# Reading the interface of a minibinder against a NADAR protein

The starting design is a 72-residue minibinder that lays its second and third helices against a mostly helical face of its target, a NADAR domain-containing protein from Clostridium.

Target: MYGVKDVQAKFRAGEQLEYIFFWGHQKTLNGTVTKTCLSQWYQEPFEMNNFTYQCAEQYMMAEKARIFKDEEALDKILKAYHPNQMKLIGKNIKNFDLKIWNEVKFDIVKIANLGKFSQNYKLKKYLRSTKNKILVQANPHDKVWGIGFSENDCLSQNPLYWNGENLLGFVLMNVREILL

Starting design: MSLEEKVIEKIRKKKFGKVLKLVANNISGKLLNEFLVIMRDFFVSKSKDIEKFIKAVKKLLKRWEEEEKKKQ

A model of the two together, with the target as the first chain:
């Protein structure tokens, strides 16, 4: 499963597709891991290159700052605790080149999630439990990493109408396959 | 075939998903984290120098082998 076109081809072929629609990042009170662990904003620390990242968003934005050599943004991202601050800093990274970012962003987010899911047994177990289900970021505001629809949108079950690339879903399905 | 031979074969075939899977199934902890950094450096590089990548991976795998021997 490589992209939205592969999902659409299966749908057109009449295959019964099972989805997990995710967007929220809240932890449960009792520590049970749920689909919210799939979020880039899920606060579960993991270590990469001798630094402890608070969430996958922090790693992604730190790498963006490194690639475009924005040292001020990098320092602020590494000191930030809340993912919304990491995102805001990342939106204003100096010397940003969308073409370069588009070439590497999938692999950067894949590396982040390999670190995140390989280092926490409960998260790895949850990801494995999703089996072959299609992981879908139901973010109505994100056409790159999500599908541009909320879970409750009537069109979310029909991938022919998805208004986004669902790149986070495909990263996570790739990570699931790698960590089996 | 040794783990090193399997990994290098897959690198030369540009099967990077299989490289990641093979390493992640056999190596854990700090060495896995170091491997992910090597993969990151390759993915963001402009040159995509396969021989430099293989050299870095071989060096890591030799450290892994030495650490495995010490556990015995």

From binder helix 2, Leu20 rests on target Leu114 and Ile178, while Lys21 pairs with target Glu177. Helix 3 sets Leu36, Arg40 and Phe43 around target Ile111, flanked by binder Asn33 and Val44. All structures and binding effects here are computed from a model's judgment of the interface, not measured.

## Round 1: Leu32→Phe + Arg40→Leu

What happens when helix 3 gains a ring and loses a charge?

Prediction: Computed binding is essentially unchanged. Phe32 settles against target Ser118, which leucine only grazed. Leu40 trades a salt bridge with target Glu63 for added packing on target Tyr59 and Ile108, while binder Lys21 leaves target Ile178. These changes may cancel, and the start remains the running best.

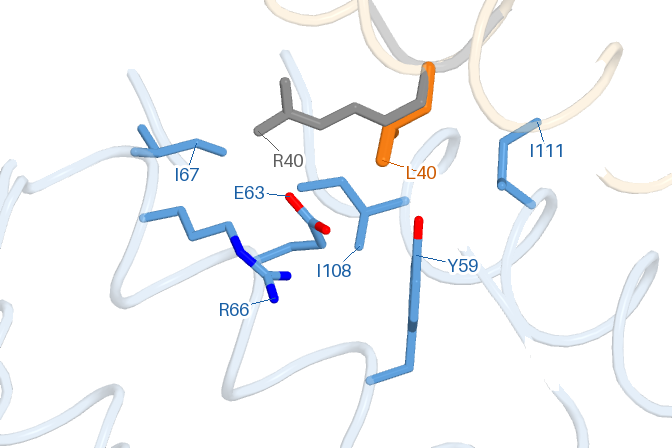
Arg40→Leu near target Tyr59, Glu63 and Ile111, with the old side chain gray, the new orange and target residues blue. Here and below, any dashes link polar atoms that lie close in one sampled model; the description keeps to bonds found in a majority of the models.

## Round 2: Asn33→Tyr + Val44→Trp

How do two large aromatics suit helix 3?

Prediction: They bring a large predicted loss, with no reliable placement on the target. Originally, Asn33 hydrogen-bonds to target Gln119, and Val44 nestles against target Ile67, Val104 and Ile108. Either ring may be too bulky.

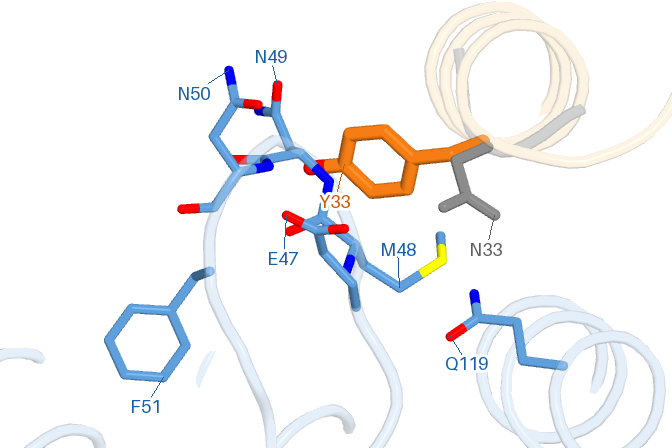
Asn33→Tyr, overlaid on the earlier pose, near target Glu47 and Gln119.

## Round 3: Asn25→Phe + Val37→Asn

What if helix 2 loses an amide and helix 3 gains one?

Prediction: The pair is computed to be strongly unfavorable, and the pose becomes uncertain. Asn25 only skims target Ile178 and Leu180, while Val37 leans on target Asn49. These modest contacts do not explain so large a loss.

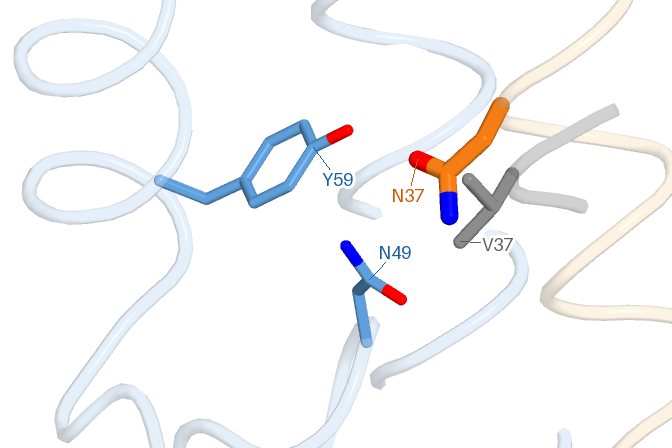
Val37→Asn beside target Asn49 and Tyr59.

## Round 4: Leu36→Phe + Arg40→Met

How does helix 3 fare with phenylalanine and methionine?

Prediction: Predicted binding is sharply reduced, leaving no trustworthy pose. Leu36 normally fits against target Met48, Ile111 and Leu114, where a rigid ring may crowd. Methionine cannot keep the salt bridge to target Glu63, although round 1 tolerates that loss.

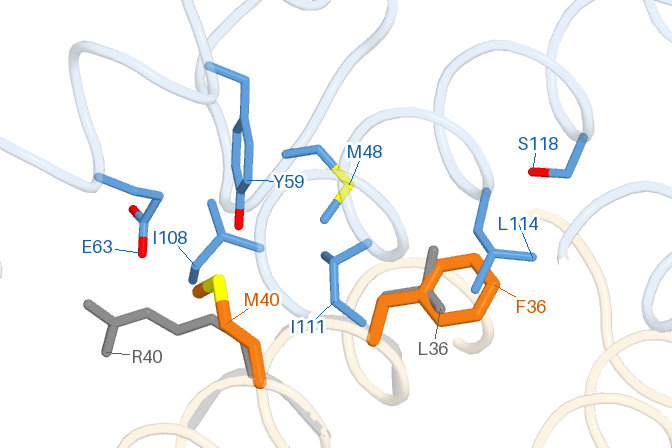
Leu36→Phe + Arg40→Met, overlaid on the earlier pose, near target Met48, Glu63 and Ile111.

## Round 5: Leu20→Tyr + Phe43→Pro

What do tyrosine in helix 2 and proline in helix 3 do?

Prediction: They are expected to hurt badly, and no clear binding arrangement emerges. Proline removes the ring lying on target Asp107 and Ile111 and may disrupt the helix. Tyrosine may fit poorly against nonpolar target Leu114 and Ile178.

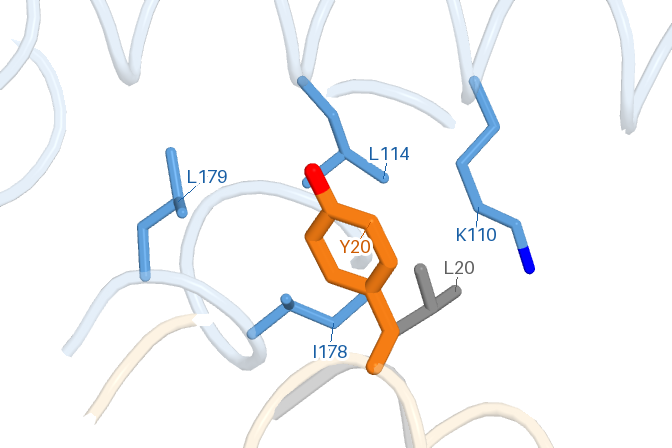
Leu20→Tyr, overlaid on the earlier pose, near target Leu114 and Ile178.

## Round 6: Ala24→Val + Val44→Thr

Do modest substitutions in helices 2 and 3 matter?

Prediction: The predicted loss is large, and the binder's position is unresolved. Ala24 brushes target Ile178 and Leu179, where valine might lack room. Threonine keeps Val44's shape but offers a hydroxyl to a hydrophobic patch, a plausible cost.

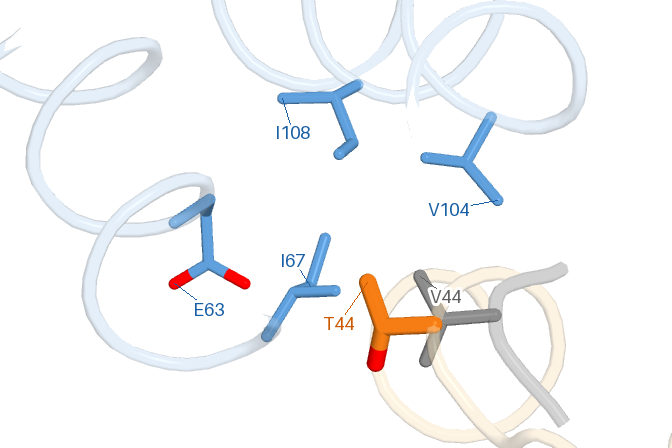
Val44→Thr among target Ile67, Val104 and Ile108.

## Round 7: Leu32→Val + Leu36→Ile

What if two leucines in helix 3 become close relatives?

Prediction: Modelled binding drops steeply, without a dependable pose. Leu32 hardly reaches the target, whereas Leu36 sits within the hydrophobic interface. Both replacements branch nearer the backbone, which may alter packing or weaken the helix.

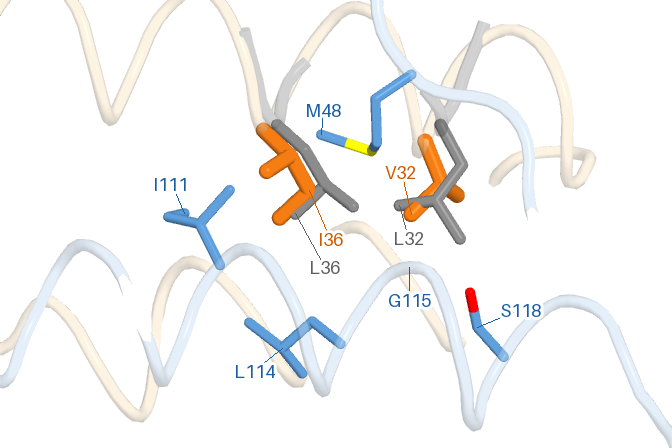
Leu32→Val + Leu36→Ile, overlaid on the earlier pose, near target Met48, Leu114 and Ser118.

## Round 8: Leu20→Phe + Phe43→Lys

What follows when helix 2 gains a ring and helix 3 exchanges one for lysine?

Prediction: A large predicted loss follows, and the new contacts cannot be read reliably. Lysine could pair with target Asp107 but may cover target Ile111 poorly. Phe20 might also overfill leucine's place.

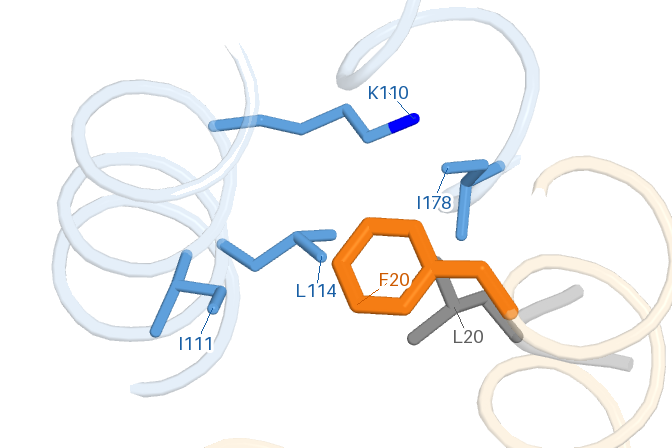
Leu20→Phe near target Lys110, Leu114 and Ile178.

## Round 9: Lys21→Phe + Val44→Thr

How does Thr44 fare alongside a different helix 2 substitution?

Prediction: This combination is computed to be highly unfavorable, with no settled pose. Phe21 cannot make lysine's salt bridge to target Glu177. Threonine's presence in two large losses casts suspicion on it, but it is never tested alone.

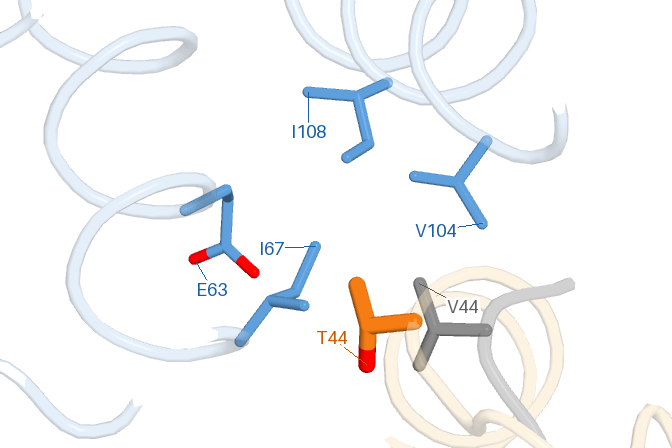
Val44→Thr with target Glu63, Ile67, Val104 and Ile108.

## Round 10: Leu36→Tyr + Phe43→Leu

What if helix 3 carries a ring at position 36 instead of 43?

Prediction: Predicted binding is greatly reduced, and the binder finds no convincing placement. Both original residues touch target Ile111. Tyrosine may crowd that surface, while the smaller leucine may leave part uncovered.

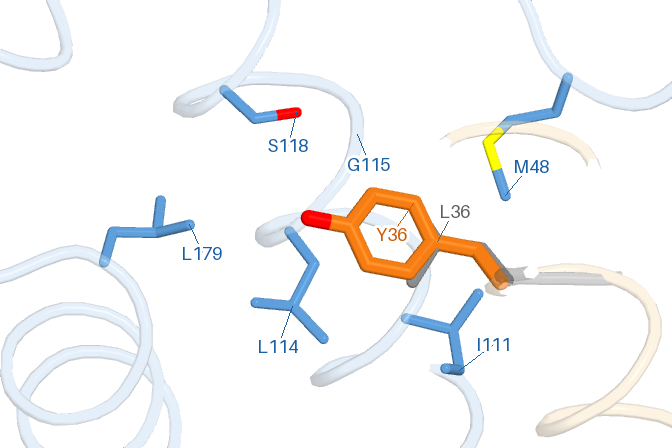
Leu36→Tyr near target Met48, Ile111 and Leu114.

## Round 11: Asn33→Ser + Val44→Ile

How does helix 3 respond to a shorter polar residue and a longer nonpolar one?

Prediction: Predicted binding is improved, and both substitutions enter the running best. Ser33 keeps the hydrogen bond to target Gln119. Ile44 retains target Ile67 and Val104 but loses Ile108, and binder Arg40 keeps its salt bridge to target Glu63 without packing there. The contacts do not readily explain the gain.

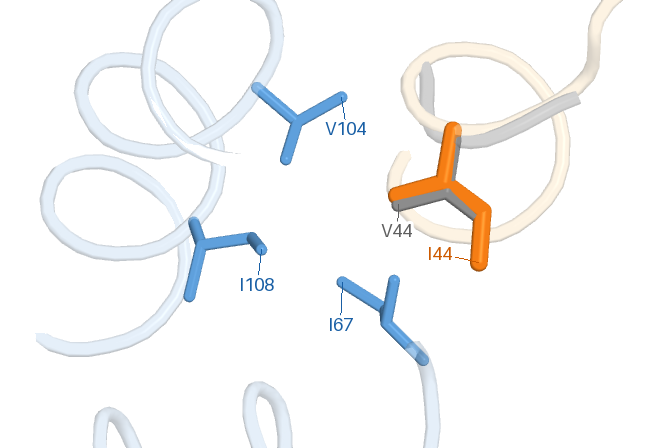
Val44→Ile among target Ile67, Val104 and Ile108.

## Round 12: Leu32→Phe + Arg40→Leu

Does the round 1 pair behave differently alongside Ser33 and Ile44?

Prediction: Expected binding stays about level, so the running best stands. Phe32 again meets target Ser118, and Leu40 swaps the salt bridge for packing across target Tyr59, Glu63, Ile108 and Ile111. Binder Phe43 loses target Ile111, perhaps offsetting any benefit.

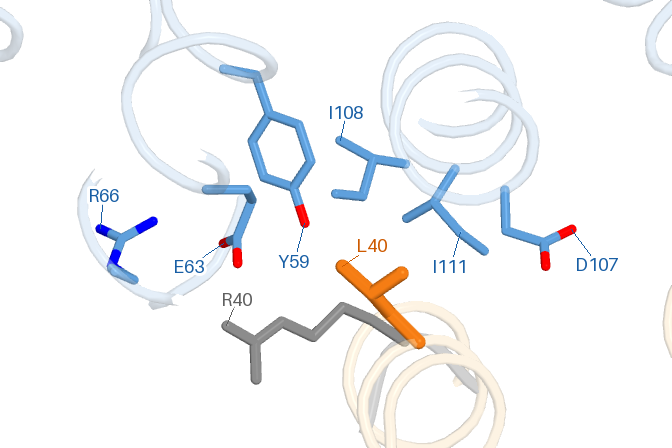
Arg40→Leu near target Tyr59, Glu63, Ile108 and Ile111.

## Round 13: Val37→Leu + Phe43→Arg

What do leucine and arginine bring to helix 3?

Prediction: They are expected to hurt greatly. Leu37 packs against target Met48 and Asn49, which valine only grazes in the running best, and Arg43 forms a salt bridge with target Asp107. However, binder positions 36 and 43 both lose target Ile111, suggesting that covering it matters more than these additions.

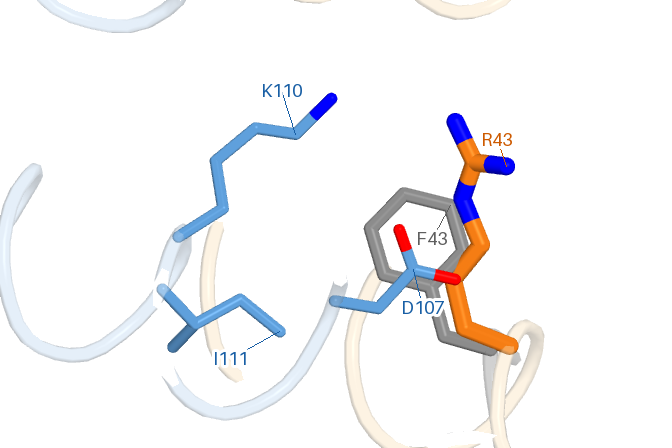
Phe43→Arg beside target Asp107, Lys110 and Ile111.

## Round 14: Lys30→Phe + Ser33→Asp

What if helix 3 becomes more negative?

Prediction: Computed binding falls far, and the pose is uncertain. Lys30 has only a glancing contact with target Asn50. Ser33 hydrogen-bonds to target Gln119, and aspartate there may be repelled by nearby target Glu47.

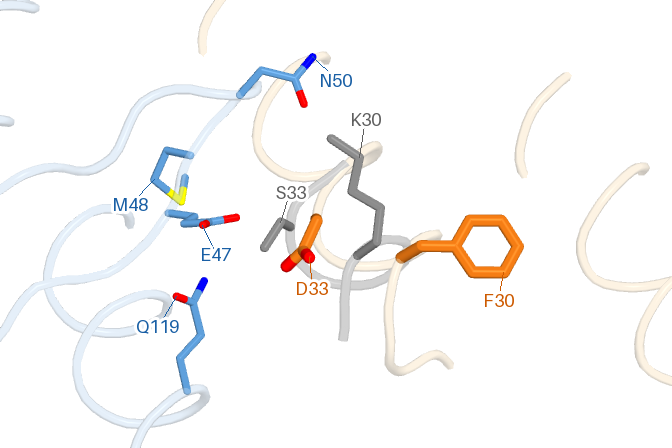
Lys30→Phe + Ser33→Asp near target Glu47, Asn50 and Gln119.

## Round 15: Leu20→Ala + Arg40→Asn

What comes of shortening a side chain on each contacting helix?

Prediction: Predicted binding is about the same, and neither substitution is kept. Ala20 holds target Ile178 but loses Leu114. Asn40 stays on target Ile111 and hydrogen-bonds to target Tyr59 and Glu63, possibly compensating for the missing salt bridge.

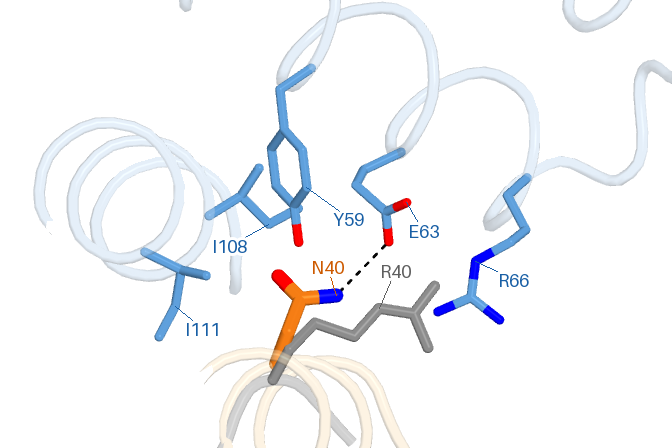
Arg40→Asn near target Tyr59, Glu63 and Ile111.

## Round 16: Gly17→Asp + Phe53→Asn

How do aspartate in helix 2 and asparagine in helix 4 fare?

Prediction: They yield a predicted gain and join the running best. Where glycine merely brushes target Ile178, Asp17 forms a salt bridge with target Lys110 and a hydrogen bond with target Asn174. Position 53 makes no lasting target contact before or after. Elsewhere, binder Lys46 pairs with target Glu103, and binder Arg40 packs against target Glu63 again. The new polar contacts plausibly help, but neither substitution is isolated.

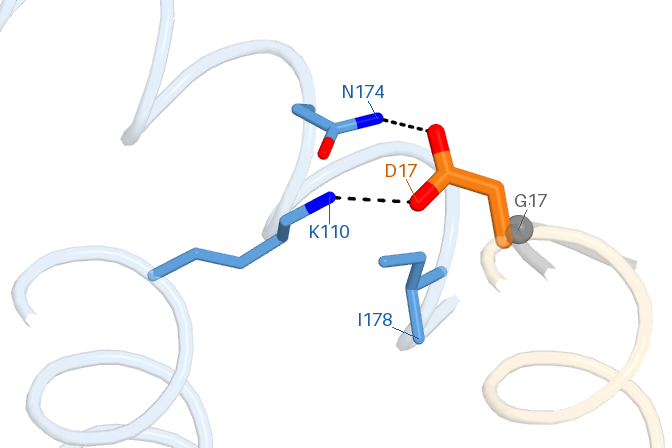
Gly17→Asp beside target Lys110, Asn174 and Ile178.

## The overall best: Gly17→Asp + Asn33→Ser + Val44→Ile + Phe53→Asn

Final design: MSLEEKVIEKIRKKKFDKVLKLVANNISGKLLSEFLVIMRDFFISKSKDIEKNIKAVKKLLKRWEEEEKKKQ

Combining rounds 11 and 16 gives far better predicted binding than the start, with a confidently modelled interface. In this final model, binder Ser33 hydrogen-bonds to the backbone of target Glu47 and binder Lys30 to target Asn50, while binder Ile44 rests on target Ile67 and Ile108.

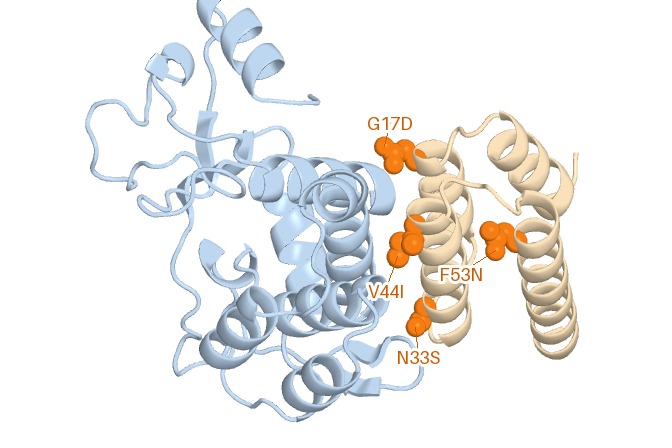
The final complex, with the target pale blue, the binder pale orange and side chains differing from the start as orange spheres.

## What this target wants

The predictions favor a closely fitted hydrophobic center: binder Leu36 and Phe43 over target Ile111, and a medium aliphatic residue such as Ile44 beside target Ile67. Around it, they favor a small, neutral polar residue at binder position 33 and complementary charges, with binder Asp17, Lys21 and Lys46 facing target Lys110, Glu177 and Glu103, respectively.

Binder position 40 appears adaptable, accepting arginine, leucine or asparagine, and position 20 accepts leucine or alanine in the combinations tried. Because substitutions come in pairs, individual blame is uncertain. Still, the predictions disfavor designs with aromatics at binder positions 20, 21, 33, 36 or 44, isoleucine at 36, aspartate at 33, threonine at 44, or the ring removed from 43.